The surface covered by this antibody Fv lay across helices, strands and loops of a LysR family transcriptional regulator from Burkholderia. It combined a hydrophobic patch, acidic side chains on the helices, and a loop bearing arginine, valine and histidine. All structures and binding outcomes here were computed, and none was measured.

Target sequence: MNLLEAMRVFVAVVEHGGLSGAASELKLDEAQVSDRIDCLERYLGCRLLQCRVHDVACTDAGVAFHVCCRRTLSAVEQAIDSAGAQAPDAHDTAHCTDFPPPGAARASSQRLSP

Starting Fv: VH: QVQLQESGPGLVKPSETLSLTCTVSGFISRWDGFHWVRQAPGKGLEWLGVILAFGSTDYNTPFTSRLTISVDTSKNQFSLKLSSVTAADTAVYYCARSLGDYLDHWGQGTLVTVSS VL: EIVLTQSPDFQSVTPKEKVTITCRASQSVRKNLHWYQQKPDQSPKLLIKHASTLQSGIPSRFSGSGSGTDFTLTINSLEAEDAATYYCQQSYSTPETFGQGTKLEIK

Predicted complex (target, then binder):
């Protein structure tokens, strides 16, 4: 199971309020969406979502996990943006040799995410 | 791969209860909704209600006092009971499955006639 | 209750022509609008889900578009087997509702 993908699927389901909106946004079948949620819940050992007739609601754990997922996905997106700012073709690497001494460990050859 | 089949009596007397069963072949997940839809002769489709695999229901407003939908996941069955029927309840009754919100699998339908 | 009004009620069509059927909702259903085909003496069959997504196994001559209140089902190059009644259905709010149907016949 790709945990980041499962978290993206979960966020989409919560924010669309159902499988169908999430499936459309993510360009997946509804079965693929539901399978990823089921796998995620098995991995976490708890139910995150409750099915309703025409929508899906979070459990208490689901509310908390949604907040965590939003923060985690935002941090990943920021890390990707930072790496993209030094684009693969951007030959000027921001100079690994220009980084501070080992006493500032986060100043290695790349910027670290929060 | 999911298949649905309606069963039940084709003739019901006025004022009695119409009772139908839908048998589901294939896997039932917690995401499945099971719907009843009917079609009076020469008319369009009318949504009656839905039950989720684990028991939550929603019924079309005119039917809330007469309609009961139930599910038995151990038998892969869900059922319809419509009480106090009249000739206006004569229709083909379909069961259907949703994953999400659309009806992707339908039974063959069964005609129920309400007549003395 | 959300009312779905289809146009036309009936259309007689020549094979290989393009056919357009519309569905108008009395209030926004966003993209929660689905299209079904029902041939005589058969169950309805899902064609298009979420306004525009073609169901697996449905020929590509069928397409759908729209959001909110105005939706269109299009059949490009009609075939004889497409003679049927077509229904739109909304699942945005309870009760779920169907349009009145559009009957297509082959000339």
């Amino acid at each position: 199971m790709n945990l980041l993908e499962a978290m993206r699927v979960f966020v989409a389901v919560v924010e669309h309020g159902g499988l169908s909106g999430a499936a459309s946004e993510l360009k997946l079948d509804e079965a693929q969406v539901s399978d990823r949620i089921d796998c995620l819940e098995r991995y976490l050992g708890c139910r995150l979502l409750q099915c309703r007739v025409h929508d899906v609601a979070c459990t208490d754990a689901g509310v908390a996990f949604h907040v965590c997922c939003r923060r985690t996905l935002s941090a990943v997106e920021q890390a990707i943006d930072s790496a993209g700012a030094q684009a693969p073709d951007a030959h000027d690497t921001a100079h690994c040799t220009d980084f501070p001494p080992p006493g500032a460990a986060r100043a290695s050859s790349q910027r670290l995410s929060p | 791969q999911v298949q649905l089949q309606e069963s039940g009596p084709g003739l019901v007397k006025p004022s009695e209860t119409l009772s139908l069963t839908c048998t589901v072949s294939g896997f039932i997940s917690r995401w499945d909704g099971f719907h009843w839809v009917r079609q009076a002769p020469g008319k369009g489709l009318e949504w009656l209600g839905v039950i989720l695999a684990f028991g939550s229901t929603d019924y079309n407003t005119p039917f809330t006092s007469r309609l009961t939908i139930s599910v038995d996941t151990s038998k892969n069955q869900f059922s319809l009971k419509l009480s106090s029927v009249t000739a206006a309840d004569t229709a083909v009754y379909y069961c259907a499955r949703s994953l999400g919100d659309y009806l992707d699998h339908w039974g063959q339908g069964t005609l129920v006639t309400v007549s003395s | 209750e959300i009312v779905l009004t289809q146009s036309p009620d009936f259309q007689s069509v020549t094979p290989k022509e393009k056919v357009t059927i519309t569905c108008r909702a009395s209030q926004s259903v966003r993209k929660n609008l689905h299209w079904y085909q029902q041939k005589p003496d058969q169950s309805p069959k899902l064609l298009i889900k979420h306004a525009s997504t073609l169901q697996s196994g449905i020929p590509s001559r069928f397409s759908g578009s729209g959001s909110g209140t105005d939706f269109t089902l299009t059949i490009n190059s009609l075939e004889a087997e497409d003679a049927a009644t077509y229904y739109c259905q909304q699942s945005y709010s309870t009760p779920e509702t169907f349009g009145q149907g559009t009957k297509l016949e082959i000339k």

Numbering is sequential along each chain; binder residues are marked VH or VL, and unmarked residues belong to the target. In the starting model, VH W31 lay against L19, I37, C51 and their neighbours, while VH R30 formed salt bridges with D38 and E41. VH CDR2 met the loop around V53, and VH CDR3 joined VL in covering S20 and E30. Each mutant was made from, and compared with, the best design so far, called the incumbent.

With VH S56→E engineered into the Fv, the target was predicted to find it a tighter partner. The CDR2 serine had only grazed V53, whereas glutamate lay against both R52 and V53, so its longer reach probably helped. This mutant became the incumbent.

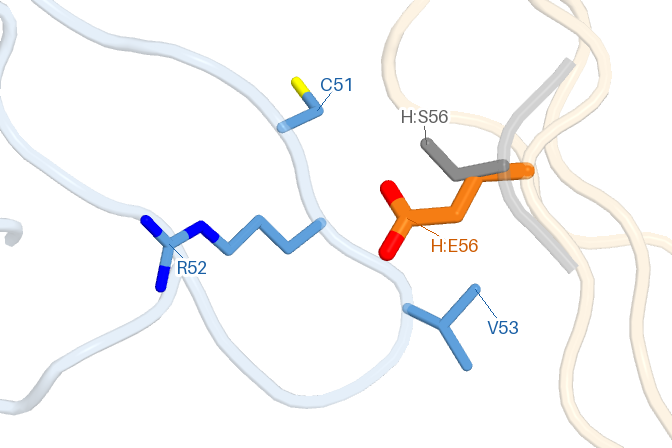
VH S56→E is shown beside target C51, R52 and V53, with the old side chain gray, the new one orange and target residues blue. Dashes in these pictures mark polar contacts in a single prediction; a bond that most other predictions lack is treated as absent in the text.

Predicted binding after VH E56→I was much weaker. Glutamate had rested on R52 and V53, but the mutant could not be placed reliably on the target. Isoleucine branches close to the backbone and may have fitted poorly there. Glutamate stayed.

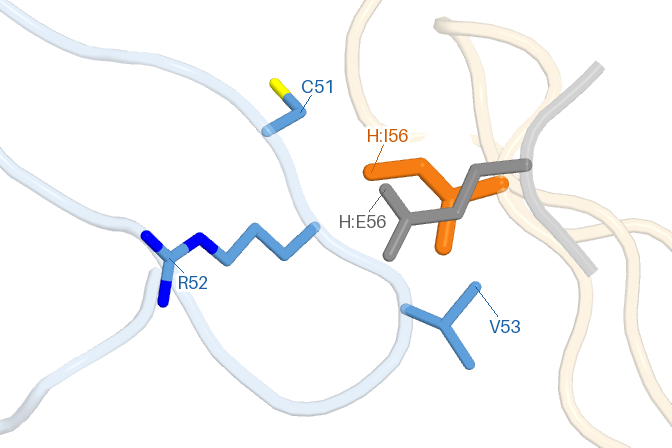
VH E56→I is overlaid on the earlier pose near target C51, R52 and V53.

Once VH L52→N and VH Y102→E were made together, binding was expected to increase relative to the incumbent. In CDR2, leucine's packing against C51, R52 and V53 dwindled to a light touch. In CDR3, tyrosine's hydrogen bond and packing with E30 gave way to a like charge nearby. VH E56 and VL T94 also lost their packing on the target loop. These contacts did not explain the gain, but both edits were carried forward.

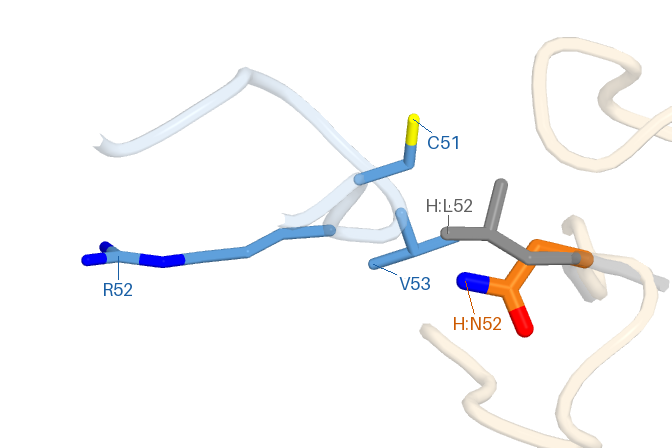
VH L52→N is shown with target C51, R52 and V53.

For the VL E96→W mutant, the modelled interface bound better. This CDR3 glutamate had no steady target contact in the incumbent, and tryptophan only brushed H54. Removing a charge or filling space may have mattered more than that touch. The edit was kept.

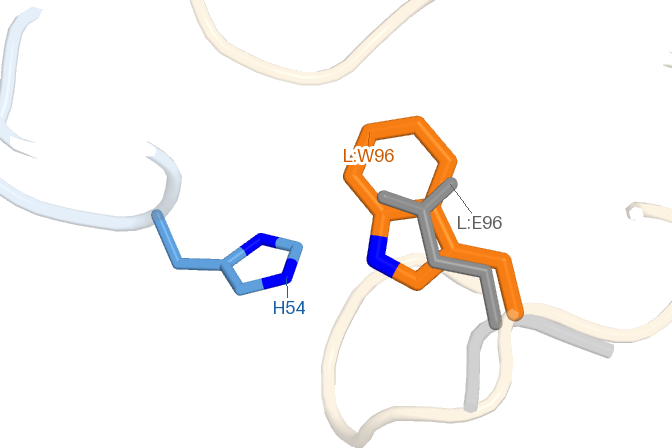
VL E96→W is shown beside target H54.

The Fv bearing VH D58→E was predicted to underperform the incumbent. The CDR2 aspartate both hydrogen-bonded to H54 and packed against it, while glutamate kept only the bond. With the charge unchanged, the extra methylene probably spoiled a close fit.

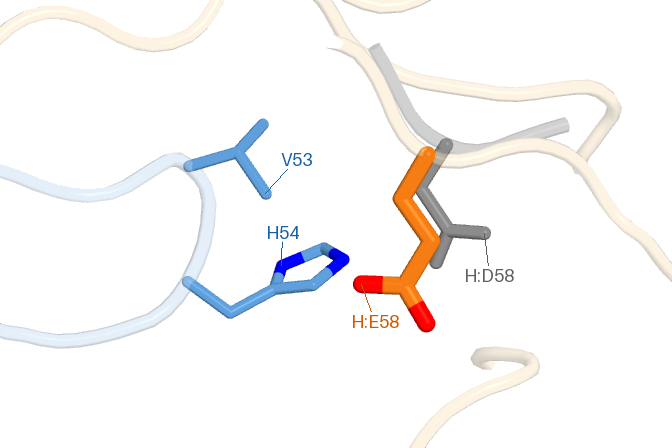
VH D58→E is shown with target V53 and H54.

Introducing VH L99→F gave the target a far looser predicted partner. The CDR3 leucine had nestled against L19, E30 and A31, and no dependable binding arrangement emerged with phenylalanine. A larger, rigid ring may not have suited this helical surface.

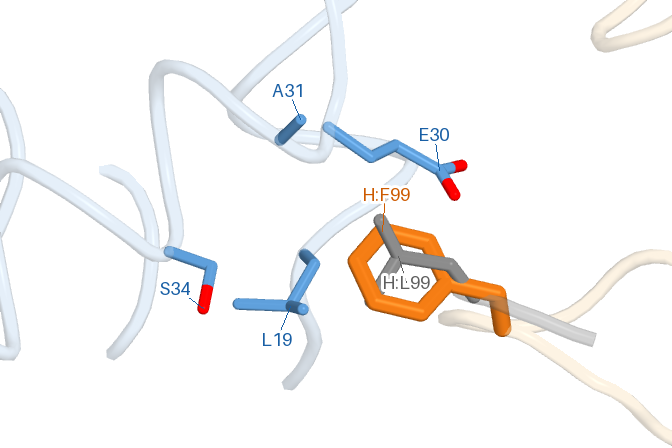
VH L99→F is shown among target L19, E30, A31 and S34.

Computed binding after VH R30→Y was much weaker. The CDR1 arginine had paired with D38 and E41, hydrogen-bonded to the L49 backbone, and lain against R47 and C51. The mutant's placement was uncertain, but neutral tyrosine cannot form salt bridges, a likely reason for the loss.

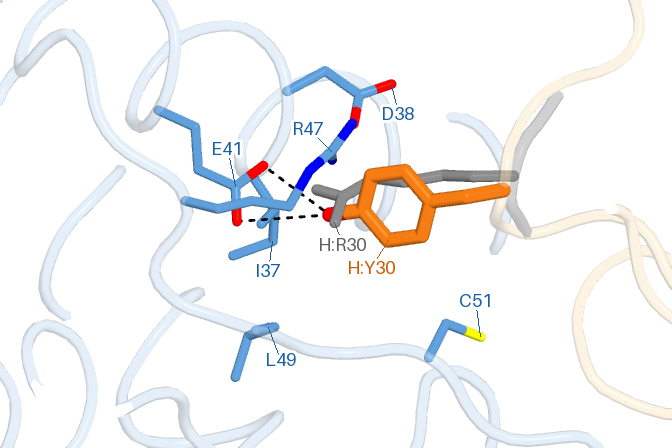
VH R30→Y is shown with target I37, D38, E41, R47, L49 and C51.

With VH V50→N and VH N52→Y combined, binding was expected to fall far below the incumbent's. Valine had packed against V53, and asparagine had skimmed C51, R52 and V53; the mutant yielded no trustworthy complex. Lost hydrophobic contact, added bulk in CDR2, or both could have been responsible.

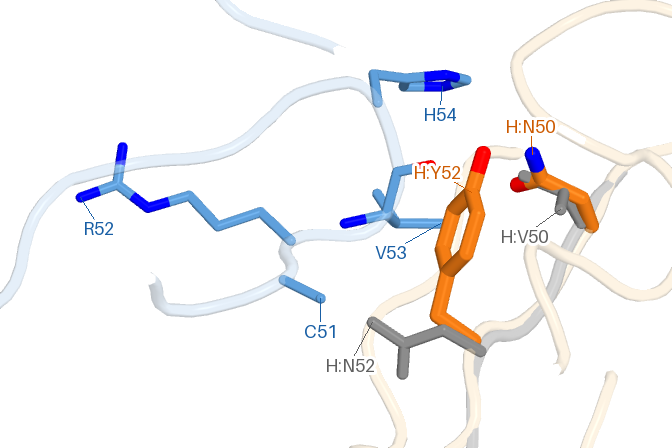
VH V50→N and VH N52→Y are overlaid on the earlier pose near target C51, R52, V53 and H54.

For the mutant with VH D58→N and VH E102→G, the modelled interface bound worse. Asparagine gave up the hydrogen bond and packing with H54 and merely grazed V53. Glycine removed a negative charge near E30, and packing appeared between VH D101 and S20 and between VL K49 and E30. The loss at H54 may have outweighed these changes, although glycine could also have loosened CDR3.

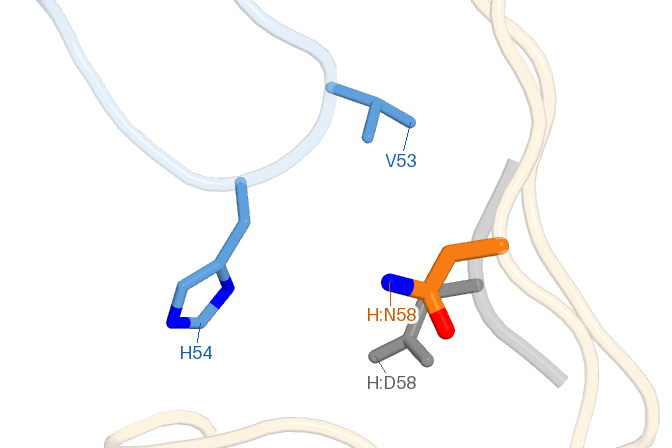
VH D58→N is shown beside target V53 and H54.

The Fv bearing VH D101→S and VH E102→P was predicted to perform much like the incumbent. Serine preserved the hydrogen bonds to S20, proline rested on E30, and both edits removed negative charge near E30. VH E56 regained packing on V53, but VL H50 lost its bond to S20. Gains and losses apparently balanced, and the incumbent stayed.

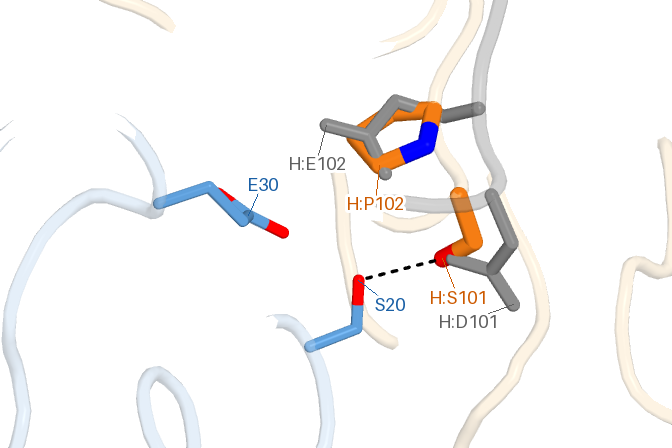
VH D101→S and VH E102→P are shown with target S20 and E30.

With VH W31→H and VH N52→Y built in, the target was expected to find the Fv a much looser partner. The CDR1 tryptophan had spanned L19, S34, I37, D38, C51 and V56 and hydrogen-bonded to D38, while the asparagine had touched the target only lightly. No reliable pose was found for the mutant. Histidine probably covered too little of the patch, but the tyrosine had also featured in an earlier large loss, so the cause remained ambiguous.

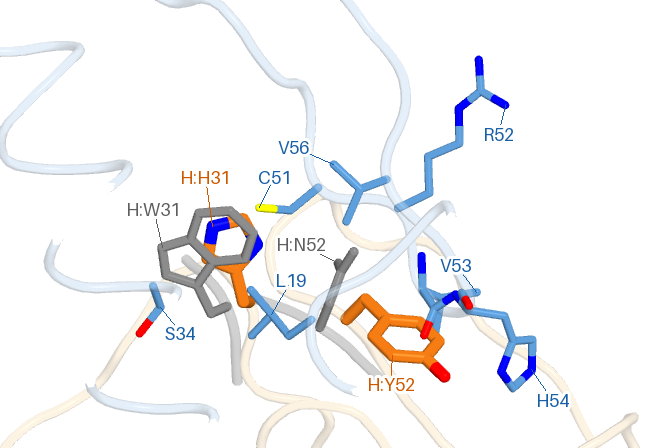
VH W31→H and VH N52→Y are overlaid on the earlier pose near target L19, S34, C51 to H54, and V56.

Predicted binding after VH A53→I and VH E102→A was stronger. Neither residue at VH position 53, in CDR2, made steady contact with the target. Nor did alanine at VH position 102, but it removed a like charge beside E30. Reduced repulsion was a plausible cause, though an indirect effect of isoleucine could not be excluded. Both edits entered the incumbent.

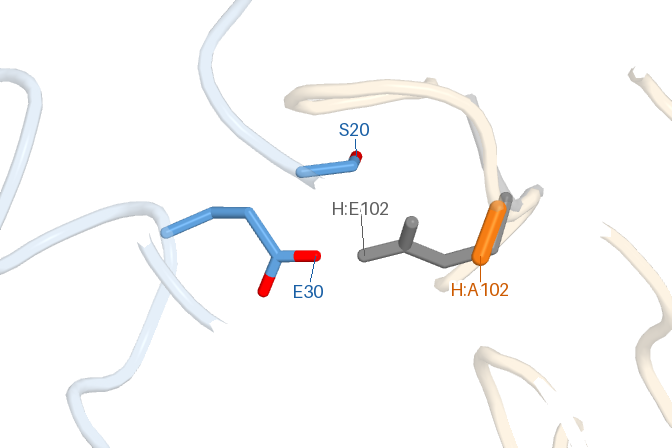
VH E102→A is shown near target S20 and E30.

Once VH D101→L and VL K49→R were introduced, binding was expected to decrease. Leucine lost aspartate's hydrogen bonds to S20 and only brushed S20 and H54, and VL H50 lost its bond to S20 too. The framework lysine had paired with D29 and E30, whereas arginine reached only E30. Either loss of polar contact could have contributed.

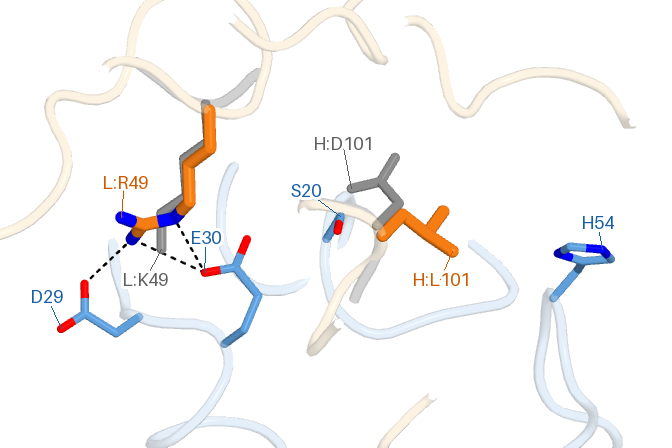
VH D101→L and VL K49→R are shown with target S20, D29, E30 and H54.

For the VH E56→M mutant, the modelled interface bound about as well as before. Glutamate, which by then hydrogen-bonded to the V53 backbone, gave way to methionine lying against R52, and VL K49 lost its salt bridge to D29. A long, flexible side chain seemed to matter more here than charge. Glutamate was retained.

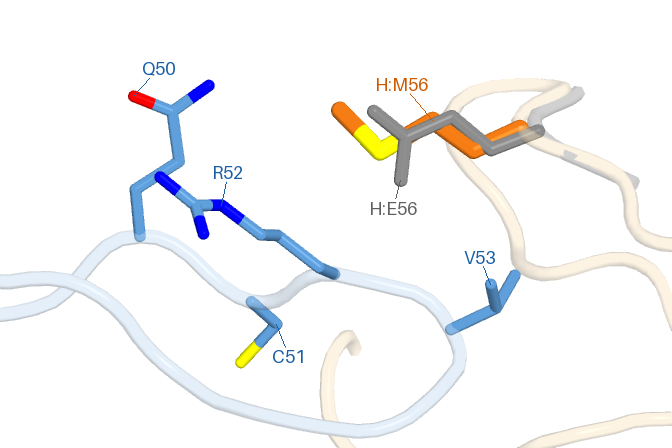
VH E56→M is shown beside target Q50, C51, R52 and V53.

The Fv bearing VH T57→D and VH G100→T was predicted to underperform the incumbent by a wide margin. VH position 57 grazed V53 before and after. In CDR3, glycine had lightly touched L19, S20 and E30; threonine packed against L19, and VL T94 gained contact with H54. However, S20 lost its backbone hydrogen bond with VH D101 and its bond with VL H50. This suggested a displaced CDR3, though neither edit was isolated.

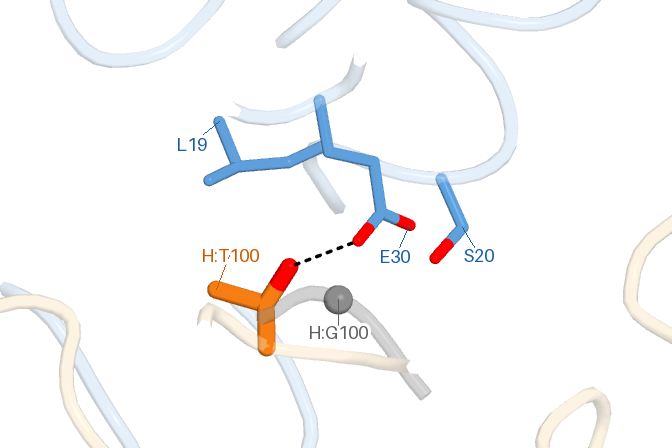
VH G100→T is shown with target L19, S20 and E30.

Engineered alone, VH G100→L gave the target a far looser predicted partner. Leucine added packing on L19, as did VH N52 on V53, but the backbone bond between VH D101 and S20 vanished again. So did the bonds from VH E56 to V53 and from VH D58 to H54. A side chain here apparently pushed the Fv out of register.

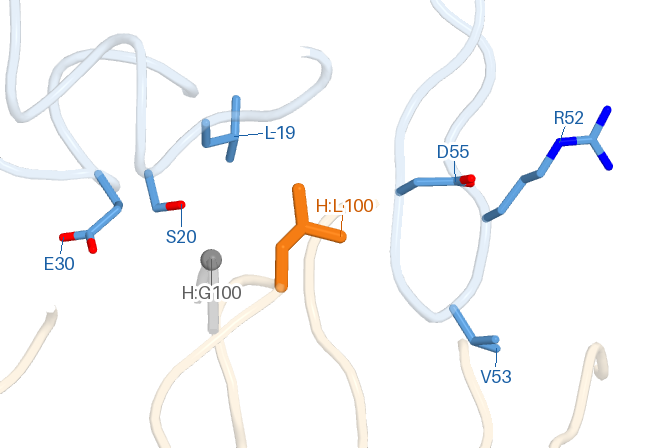
VH G100→L is shown with target L19, S20, E30, R52, V53 and D55.

Computed binding after VH N52→D and VH G100→R was much weaker. Both original residues had made only glancing contacts, and the mutant could not be positioned with confidence. Arginine might in principle have paired with E30, but crowding better fitted the other replacements of this glycine. The aspartate's share was unknown.

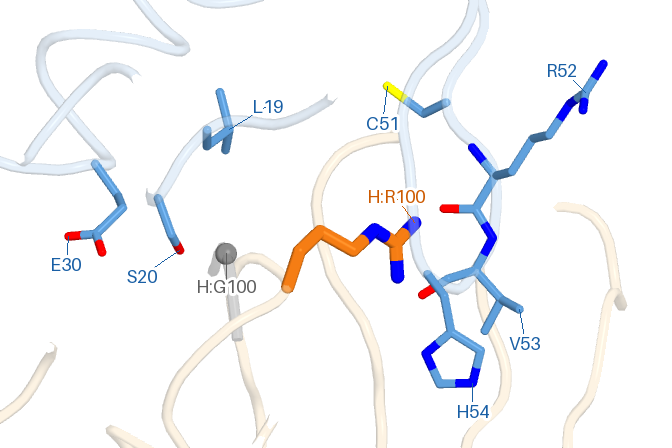
VH G100→R is overlaid on the earlier pose near target L19, S20, E30 and C51 to H54.

The best design overall carried VH L52→N, VH A53→I, VH S56→E, VH Y102→A and VL E96→W. Its interface was modelled with confidence, and it was predicted to bind far better than the starting Fv.

Final Fv: VH: QVQLQESGPGLVKPSETLSLTCTVSGFISRWDGFHWVRQAPGKGLEWLGVINIFGETDYNTPFTSRLTISVDTSKNQFSLKLSSVTAADTAVYYCARSLGDALDHWGQGTLVTVSS VL: EIVLTQSPDFQSVTPKEKVTITCRASQSVRKNLHWYQQKPDQSPKLLIKHASTLQSGIPSRFSGSGSGTDFTLTINSLEAEDAATYYCQQSYSTPWTFGQGTKLEIK

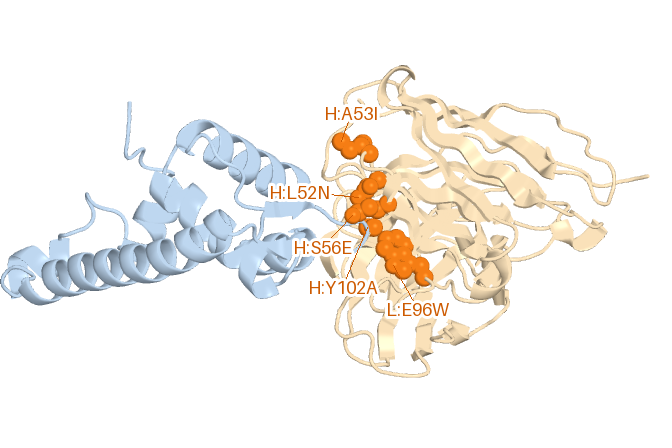
The final complex is shown with the target pale blue, the Fv pale orange and side chains that differ from the start as orange spheres.

Against this target, the predictions favored arginine at VH 30 for the acidic D38 and E41, a broad aromatic at VH 31 for the hydrophobic patch, and leucine at VH 99 against L19, E30 and A31. Along the target loop, they favored a small hydrophobic residue at VH 50, a long, flexible one at VH 56, and the short aspartate at VH 58 for H54. Around S20, they favored glycine at VH 100 and hydrogen-bonding groups at VH 101 and VL 50, with VL K49 pairing with D29 and E30 and a small, uncharged residue at VH 102. Several of these preferences rested on paired edits or on contacts alone.

The changes to avoid were bulk at VH 100, isoleucine at VH 56, aromatic rings at VH 30 or VH 99 and, less certainly, tyrosine at VH 52. In these predictions, added hydrophobic packing was a poor exchange when it cost the backbone hydrogen bond between VH D101 and S20.